Recognizing a strand edge on a CinA family protein

An exposed β-strand offers a partner backbone hydrogen bonds, but water can supply the same bonds, and many sequences can pair with it. Specific recognition must also accommodate the charged and nonpolar side chains nearby. This is the problem posed by a site on a CinA family protein from Eubacteriales, whose sequence here may represent a single domain.

Target sequence: MDRTEAMAKRVIDTFAARGLTVATAESCTGGLIAKTLTDIAGSSAVFAGACVTYTNEVKERLLGVDPATIARETEVSHACAGEMAAGVRQRLGVDIGVSTTGYAGPGGGTERDPVGTVYIGWSTAQKSGTERFCAPEGSDRSGVREAATLRVLEILLSLGER

Starting 78-residue minibinder: MIRLEGRYGYAEAVLNRRTNRVTVKLFVKNGIPVESLTLPREAPVDASDFILNPDHVSPALAAELRRLALEAIARARQ

Predicted starting complex, target first:
């Protein structure tokens, strides 16, 4: 069992033991987080579903991301990641929502947020937060998506152990 | 808005009076935004609420940011 699969199993087992549910709002990861969670036996007790919101219009329409947030800060930002996570939590009716938005490459990126930058959001009923994650230097598109997926799983495990 | 600066980074906290929630944002000194947290104005908060990924944030910066964040939240609340 590789590291990512082992981490996903820990997340599923922890959430199941605590009766917690999760949903994902994925942009740059393209559904890889959802796939990784659903590979685990027993995941249906924990994972409710995912929204792959690859365009700005779909982030707005499906998750209720405020167009003003995207206009002001772009979709690759702490603010957008936070709204995506809150949106998927509310829309899918789960305890915890998580989100990814960023530049998996090979194109895109900015001076502030080069290729490999992924903003990760999380939302619970009480608290929410965001993290600017950077994939290892030199990661290709698949590597960025895999690194971000592992980081989301680490954040979920941390939230589940609270 | 409350802004508290340290040696390695800074924290900014804002109370949204419409929602009664506080958001704190944490930055490296050069302005790169590393983490945010939003919570109800009166919710308990402590250092463990700030993940501060050790792959991106040194132990010294993380300790400073947690301290600045908690104080910034406290000031933004009242």
């Amino acid at each position: 069992m590789d590291r990512t699969e082992a981490m996903a199993k820990r997340v599923i087992d922890t959430f199941a033991a605590r009766g917690l549910t999760v949903a994902t709002a994925e942009s740059c990861t393209g559904g890889l987080i959802a796939k990784t969670l659903t590979d685990i036996a027993g995941s249906s007790a924990v994972f409710a579903g995912a929204c792959v919101t690859y365009t700005n219009e779909v982030k707005e329409r499906l998750l209720g991301v405020d167009p003003a947030t995207i206009a002001r800060e772009t979709e690759v930002s702490h603010a957008c990641a936070g709204e995506m996570a809150a949106g998927v939590r509310q829309r899918l009716g789960v305890d915890i929502g998580v989100s990814t938005t960023g530049y998996a490459g090979p194109g895109g990126g900015t001076e502030r947020d080069p290729v490999g930058t992924v903003y990760i959001g999380w939302s619970t009923a009480q608290k929410s937060g965001t993290e600017r994650f950077c994939a290892p230097e030199g990661s290709d598109r698949s590597g960025v998506r895999e690194a971000a997926t592992l980081r989301v799983l680490e954040i979920l495990l941390s939230l589940g152990e609270r | 808005m409350i802004r508290l600066e340290g040696r390695y980074g800074y924290a900014e906290a804002v109370l949204n009076r419409r929602t009664n929630r506080v958001t704190v944002k944490l930055f490296v000194k050069n302005g790169i935004p590393v983490e945010s947290l939003t919570l109800p104005r009166e919710a308990p908060v402590d250092a463990s609420d700030f993940i501060l990924n050790p792959d991106h944030v040194s132990p010294a910066l993380a300790a400073e940011l947690r301290r600045l964040a908690l104080e910034a939240i406290a000031r933004a609340r009242q």

Every structure and outcome described here is computed, and none rests on a binding experiment.

The binder's fourth strand runs alongside the target's, with V34, S36 and T38 pairing through their backbones with target R132, T130 and S128. The following binder loop reaches toward target K127, R162, F133 and the helix bearing R151 and I155. Each design makes one mutation in the baseline, the best design up to that point, initially the starting sequence.

With D49S, the modelled interaction gets much weaker. In the binder's loop, the aspartate lies against target K127 and forms salt bridges with K127 and R162. Serine offers only a hydrogen bond to K127, and binder R21 also loses its bond to the target's Q126 backbone. A small neutral group seems a poor partner for these neighboring positive charges.

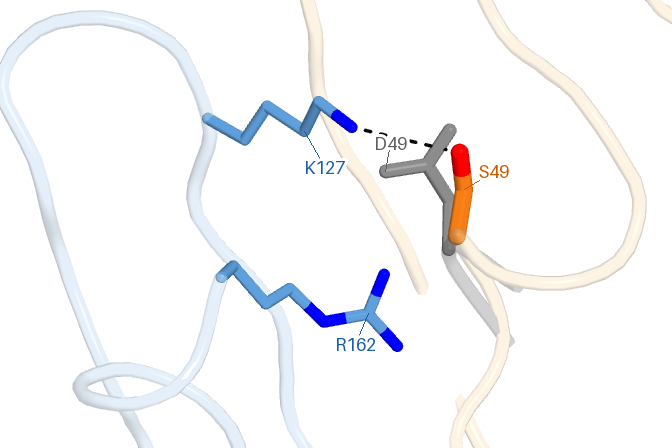
D49S beside target K127 and R162, with the old side chain in gray, the new one in orange and target residues in blue. Only one of the repeated predictions is pictured each time, with dashes for its possible hydrogen bonds; some don't hold up in repeat predictions, and the text doesn't count them.

N53S, farther along the loop, is predicted to be strongly deleterious. Asparagine hydrogen-bonds to target E131 and rests against E131 and R151, whereas serine merely grazes R151, probably for lack of reach. Binder P33 also loses its backbone hydrogen bond to target H78.

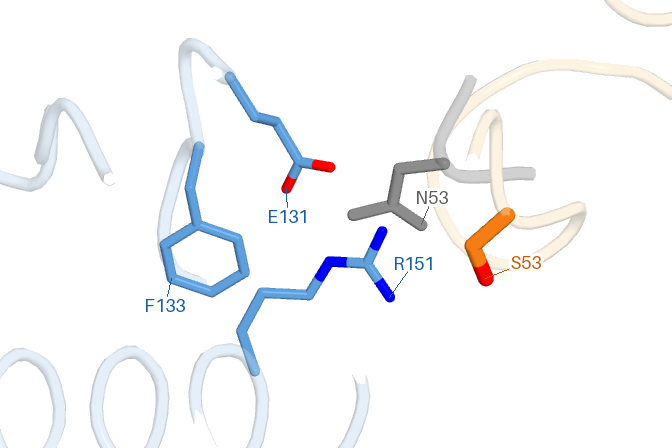
N53S with target E131, F133 and R151.

E35R, in the pairing strand, makes the modelled interface deteriorate. The original glutamate sits near the like charge of target E131, and arginine replaces this with close contact and a salt bridge. However, binder N53 loses its hydrogen bond to E131, S48 its backbone bond to target R162, and I51 its contact with target I155. These losses may outweigh the new ion pair.

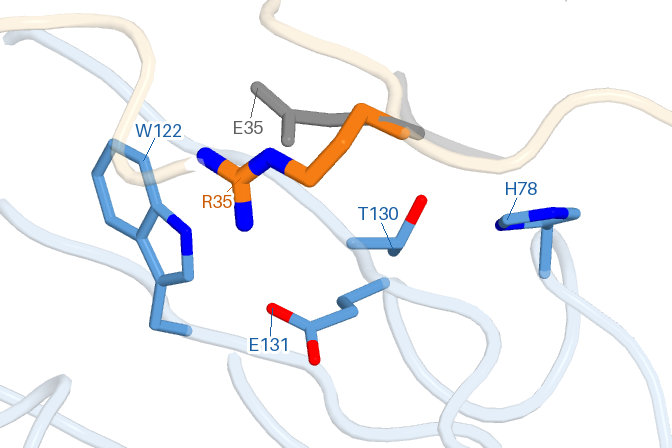
E35R with target H78, W122, T130 and E131.

After N53T, the modelled interaction is far weaker. Threonine retains asparagine's hydrogen bond to target E131 and adds one to R151, while its side chain lies against F133 and R151 instead of E131 and R151. The contacts do not explain the decline, and a bond to E131 is evidently not enough.

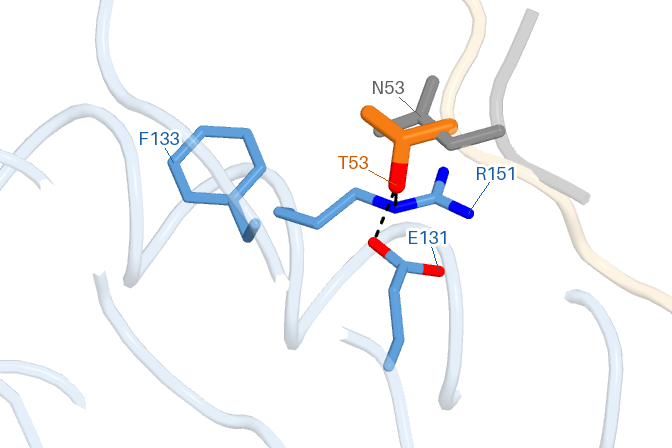
N53T with target E131, F133 and R151.

R21K, in the binder's third strand, is predicted to be deleterious. Arginine hydrogen-bonds to the backbone of target Q126, but lysine finds no lasting partner, and binder N53 loses its bond to target E131. Since the charge is unchanged, the reach and geometry of the guanidinium group probably matter.

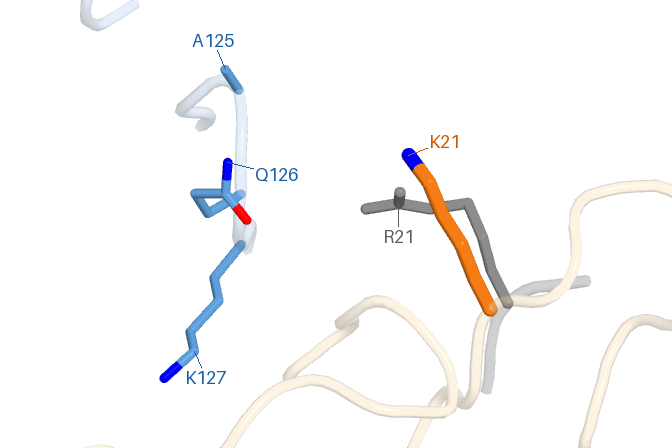
R21K with target A125, Q126 and K127.

The modelled interface deteriorates sharply with L39E. Leucine, in the pairing strand, leans against target K127, whereas the glutamate variant cannot be placed reliably on the target. Lysine has a long hydrocarbon stem as well as a charged tip, and a nonpolar neighbor may suit it better here than an opposite charge.

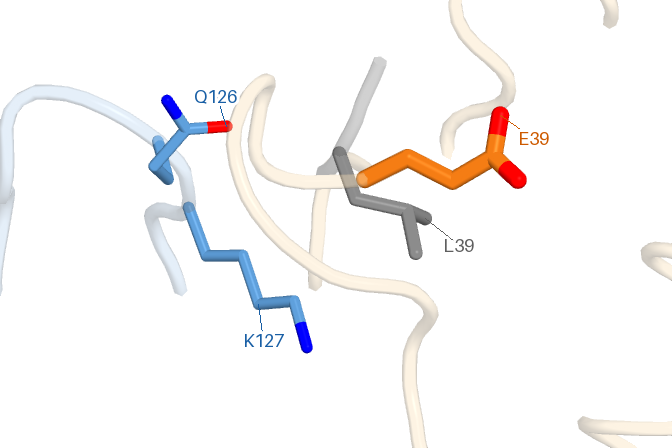
L39E, laid onto the earlier design's pose, with target Q126 and K127.

N53Y weakens the modelled interaction. The ring lies against target R151 and E154, but asparagine's contact and hydrogen bond with E131 are gone. The penalty is smaller than for serine or threonine, perhaps because the larger side chain recovers some contact along the helix.

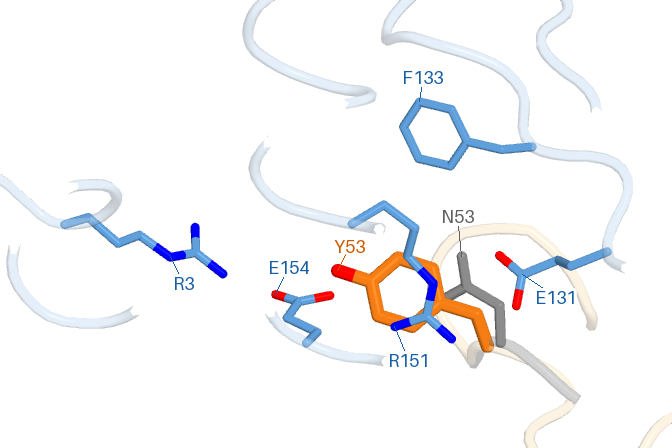
N53Y with target R3, E131, F133, R151 and E154.

With T38S, the modelled interface improves. Serine lacks threonine's methyl group but keeps the same backbone pairing with target S128. Nearby, binder P40 comes to rest against target Q126, while binder H56 loses contact with target F133. Removing the branch may let this end of the strand settle closer, although the contacts do not establish that. This design becomes the baseline.

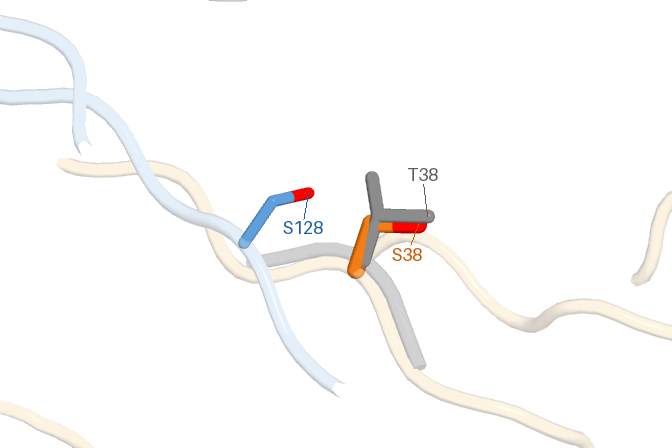
T38S with target S128.

L37S is predicted to be highly deleterious. Leucine projects from the pairing strand onto target W122, and with serine no dependable binding arrangement emerges. A small hydroxyl-bearing side chain presumably cannot replace the hydrophobic cover that leucine gives the indole ring.

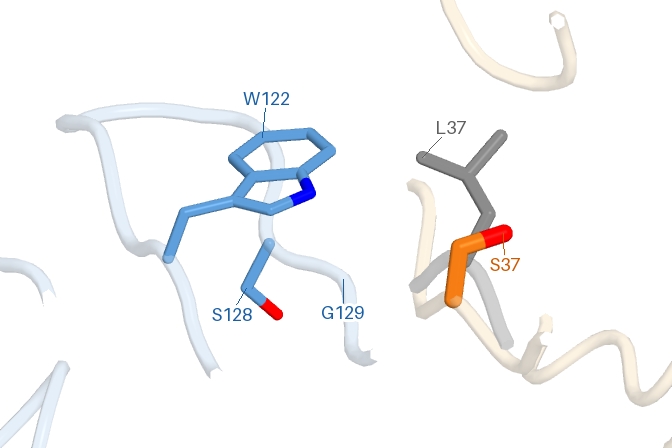
L37S, laid onto the earlier design's pose, with target W122, S128 and G129.

Under L37K, the modelled interaction becomes much weaker. Leucine's contact with target W122 again gives way to an uncertain placement. Lysine restores length but adds a charge that is costly to shield from water, so both substitutions suggest a need for nonpolar bulk.

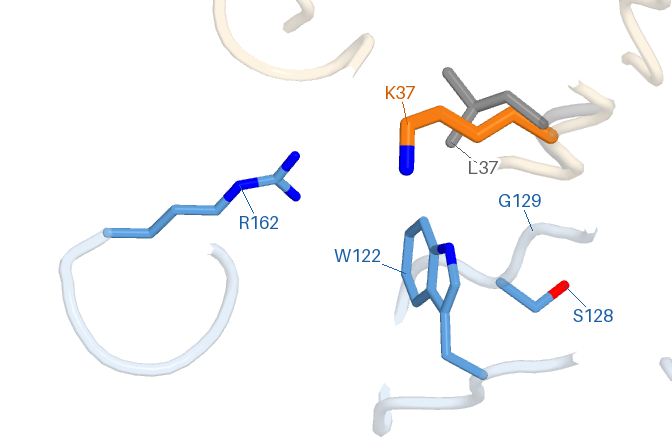
L37K, laid onto the earlier design's pose, with target W122, S128, G129 and R162.

L52Q causes the modelled interface to deteriorate severely. This loop leucine only brushes target R151, yet the glutamine variant has no trustworthy docked position. So light a contact hardly explains the result; leucine may instead help hold the binder's loop in shape.

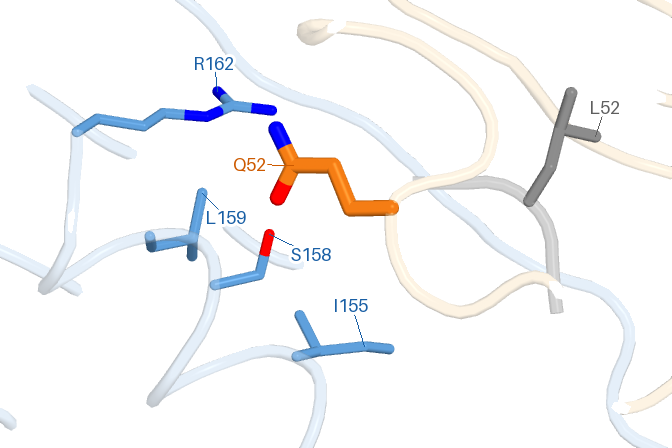
L52Q, laid onto the earlier design's pose, with target I155, S158, L159 and R162.

For I51P, the modelled interaction is greatly weakened. In the baseline, this loop isoleucine nestles against target I155, S158 and L159. Proline makes no persistent contact, and the binder shifts on the target. Both the loss of hydrophobic surface and proline's constraint on the backbone could contribute.

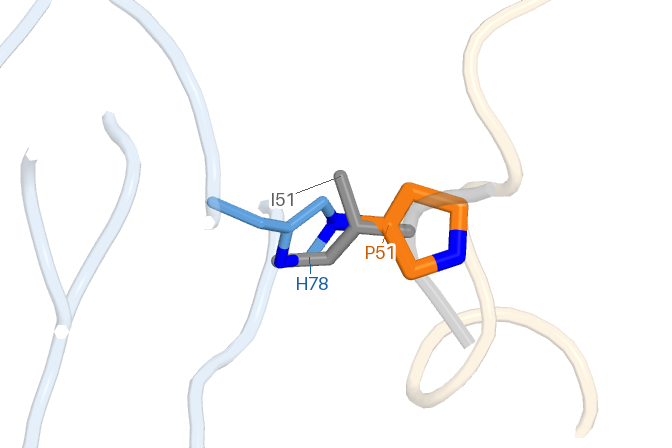
I51P, with the old binder laid onto the new pose and target H78 drawn.

D49Y is predicted to be very deleterious. Tyrosine still lies against target K127, but the salt bridges to K127 and R162 disappear, along with a backbone hydrogen bond to R162. Binder L37 trades target W122 for K127, binder R21 and P40 lose target Q126, and binder N53 gains contact with target E131. A neutral ring appears to replace the carboxylate poorly and to disturb its surroundings.

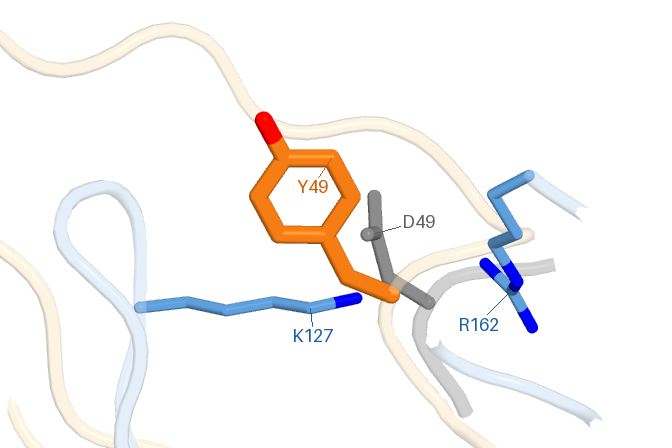
D49Y with target K127 and R162.

P33Q, in the loop just before the pairing strand, is predicted to be beneficial. Like proline, glutamine rests against target H78 and hydrogen-bonds to it through the backbone. The gains lie elsewhere: binder S36 adds a hydrogen bond to the target's T130 backbone, and binder H56 regains target F133. Releasing proline's constraint may let the strand align better. The baseline now carries both T38S and P33Q.

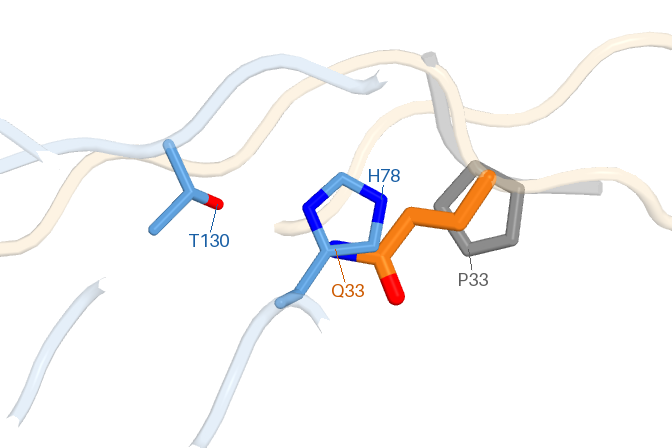
P33Q with target H78 and T130.

The modelled interaction gets weaker with H56M. This loop histidine touches target F133 and C134 and hydrogen-bonds to the C134 backbone, while methionine keeps only the contact with C134. The imidazole probably suits the spot because it combines a flat surface with a hydrogen-bonding nitrogen.

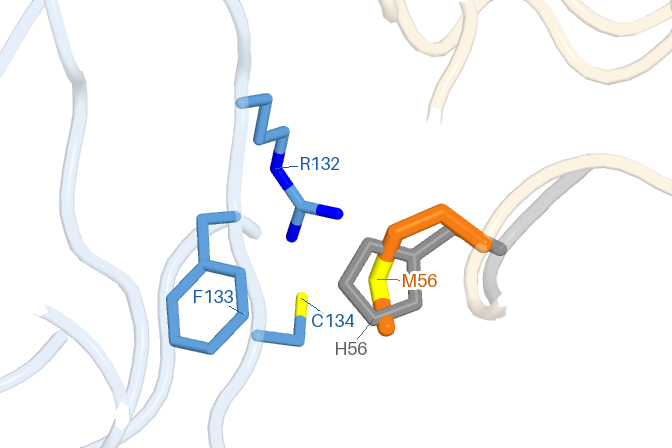
H56M with target R132, F133 and C134.

With D49W, the modelled interface deteriorates. Tryptophan lies against target K127 and R162 but cannot form aspartate's salt bridges. Its broad ring may partly compensate, since the decline is milder than those of serine and tyrosine against their own baselines. All three results point toward a negative charge here.

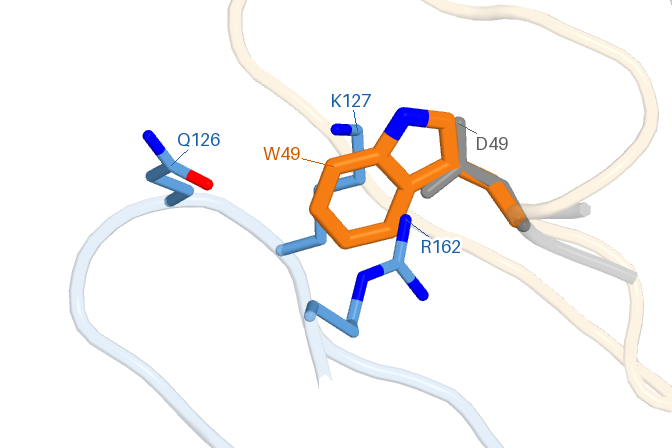
D49W with target Q126, K127 and R162.

The best design therefore carries T38S and P33Q. Its modelled interaction is stronger than that of the starting binder, and its interface is predicted with confidence.

Final sequence: MIRLEGRYGYAEAVLNRRTNRVTVKLFVKNGIQVESLSLPREAPVDASDFILNPDHVSPALAAELRRLALEAIARARQ

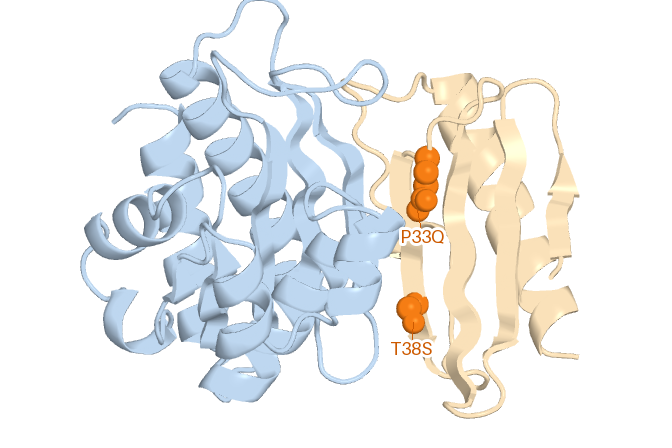
The whole final complex, with the target in pale blue, the binder in pale orange and the side chains that differ from the start as orange spheres.

For this target, the predictions favor a binder strand whose positions 34, 36 and 38 pair with target R132, T130 and S128, with serine preferred to threonine at 38 and glutamine to proline at 33. They favor nonpolar side chains at binder L37 against target W122, L39 against target K127 and I51 against target I155, and they retain leucine at 52 despite its slight contact.

Among the polar positions, the predictions favor the carboxylate of binder D49 for target K127 and R162, the amide of binder N53 beside target E131 and R151, and binder R21 and H56 for the target backbone at Q126 and C134. They argue against polar or charged replacements for the leucines, proline at 51 and neutral residues at 49. They also discourage adding an opposite charge on electrostatic grounds alone, as at 35 or 39, where the surrounding fit appears to count for more.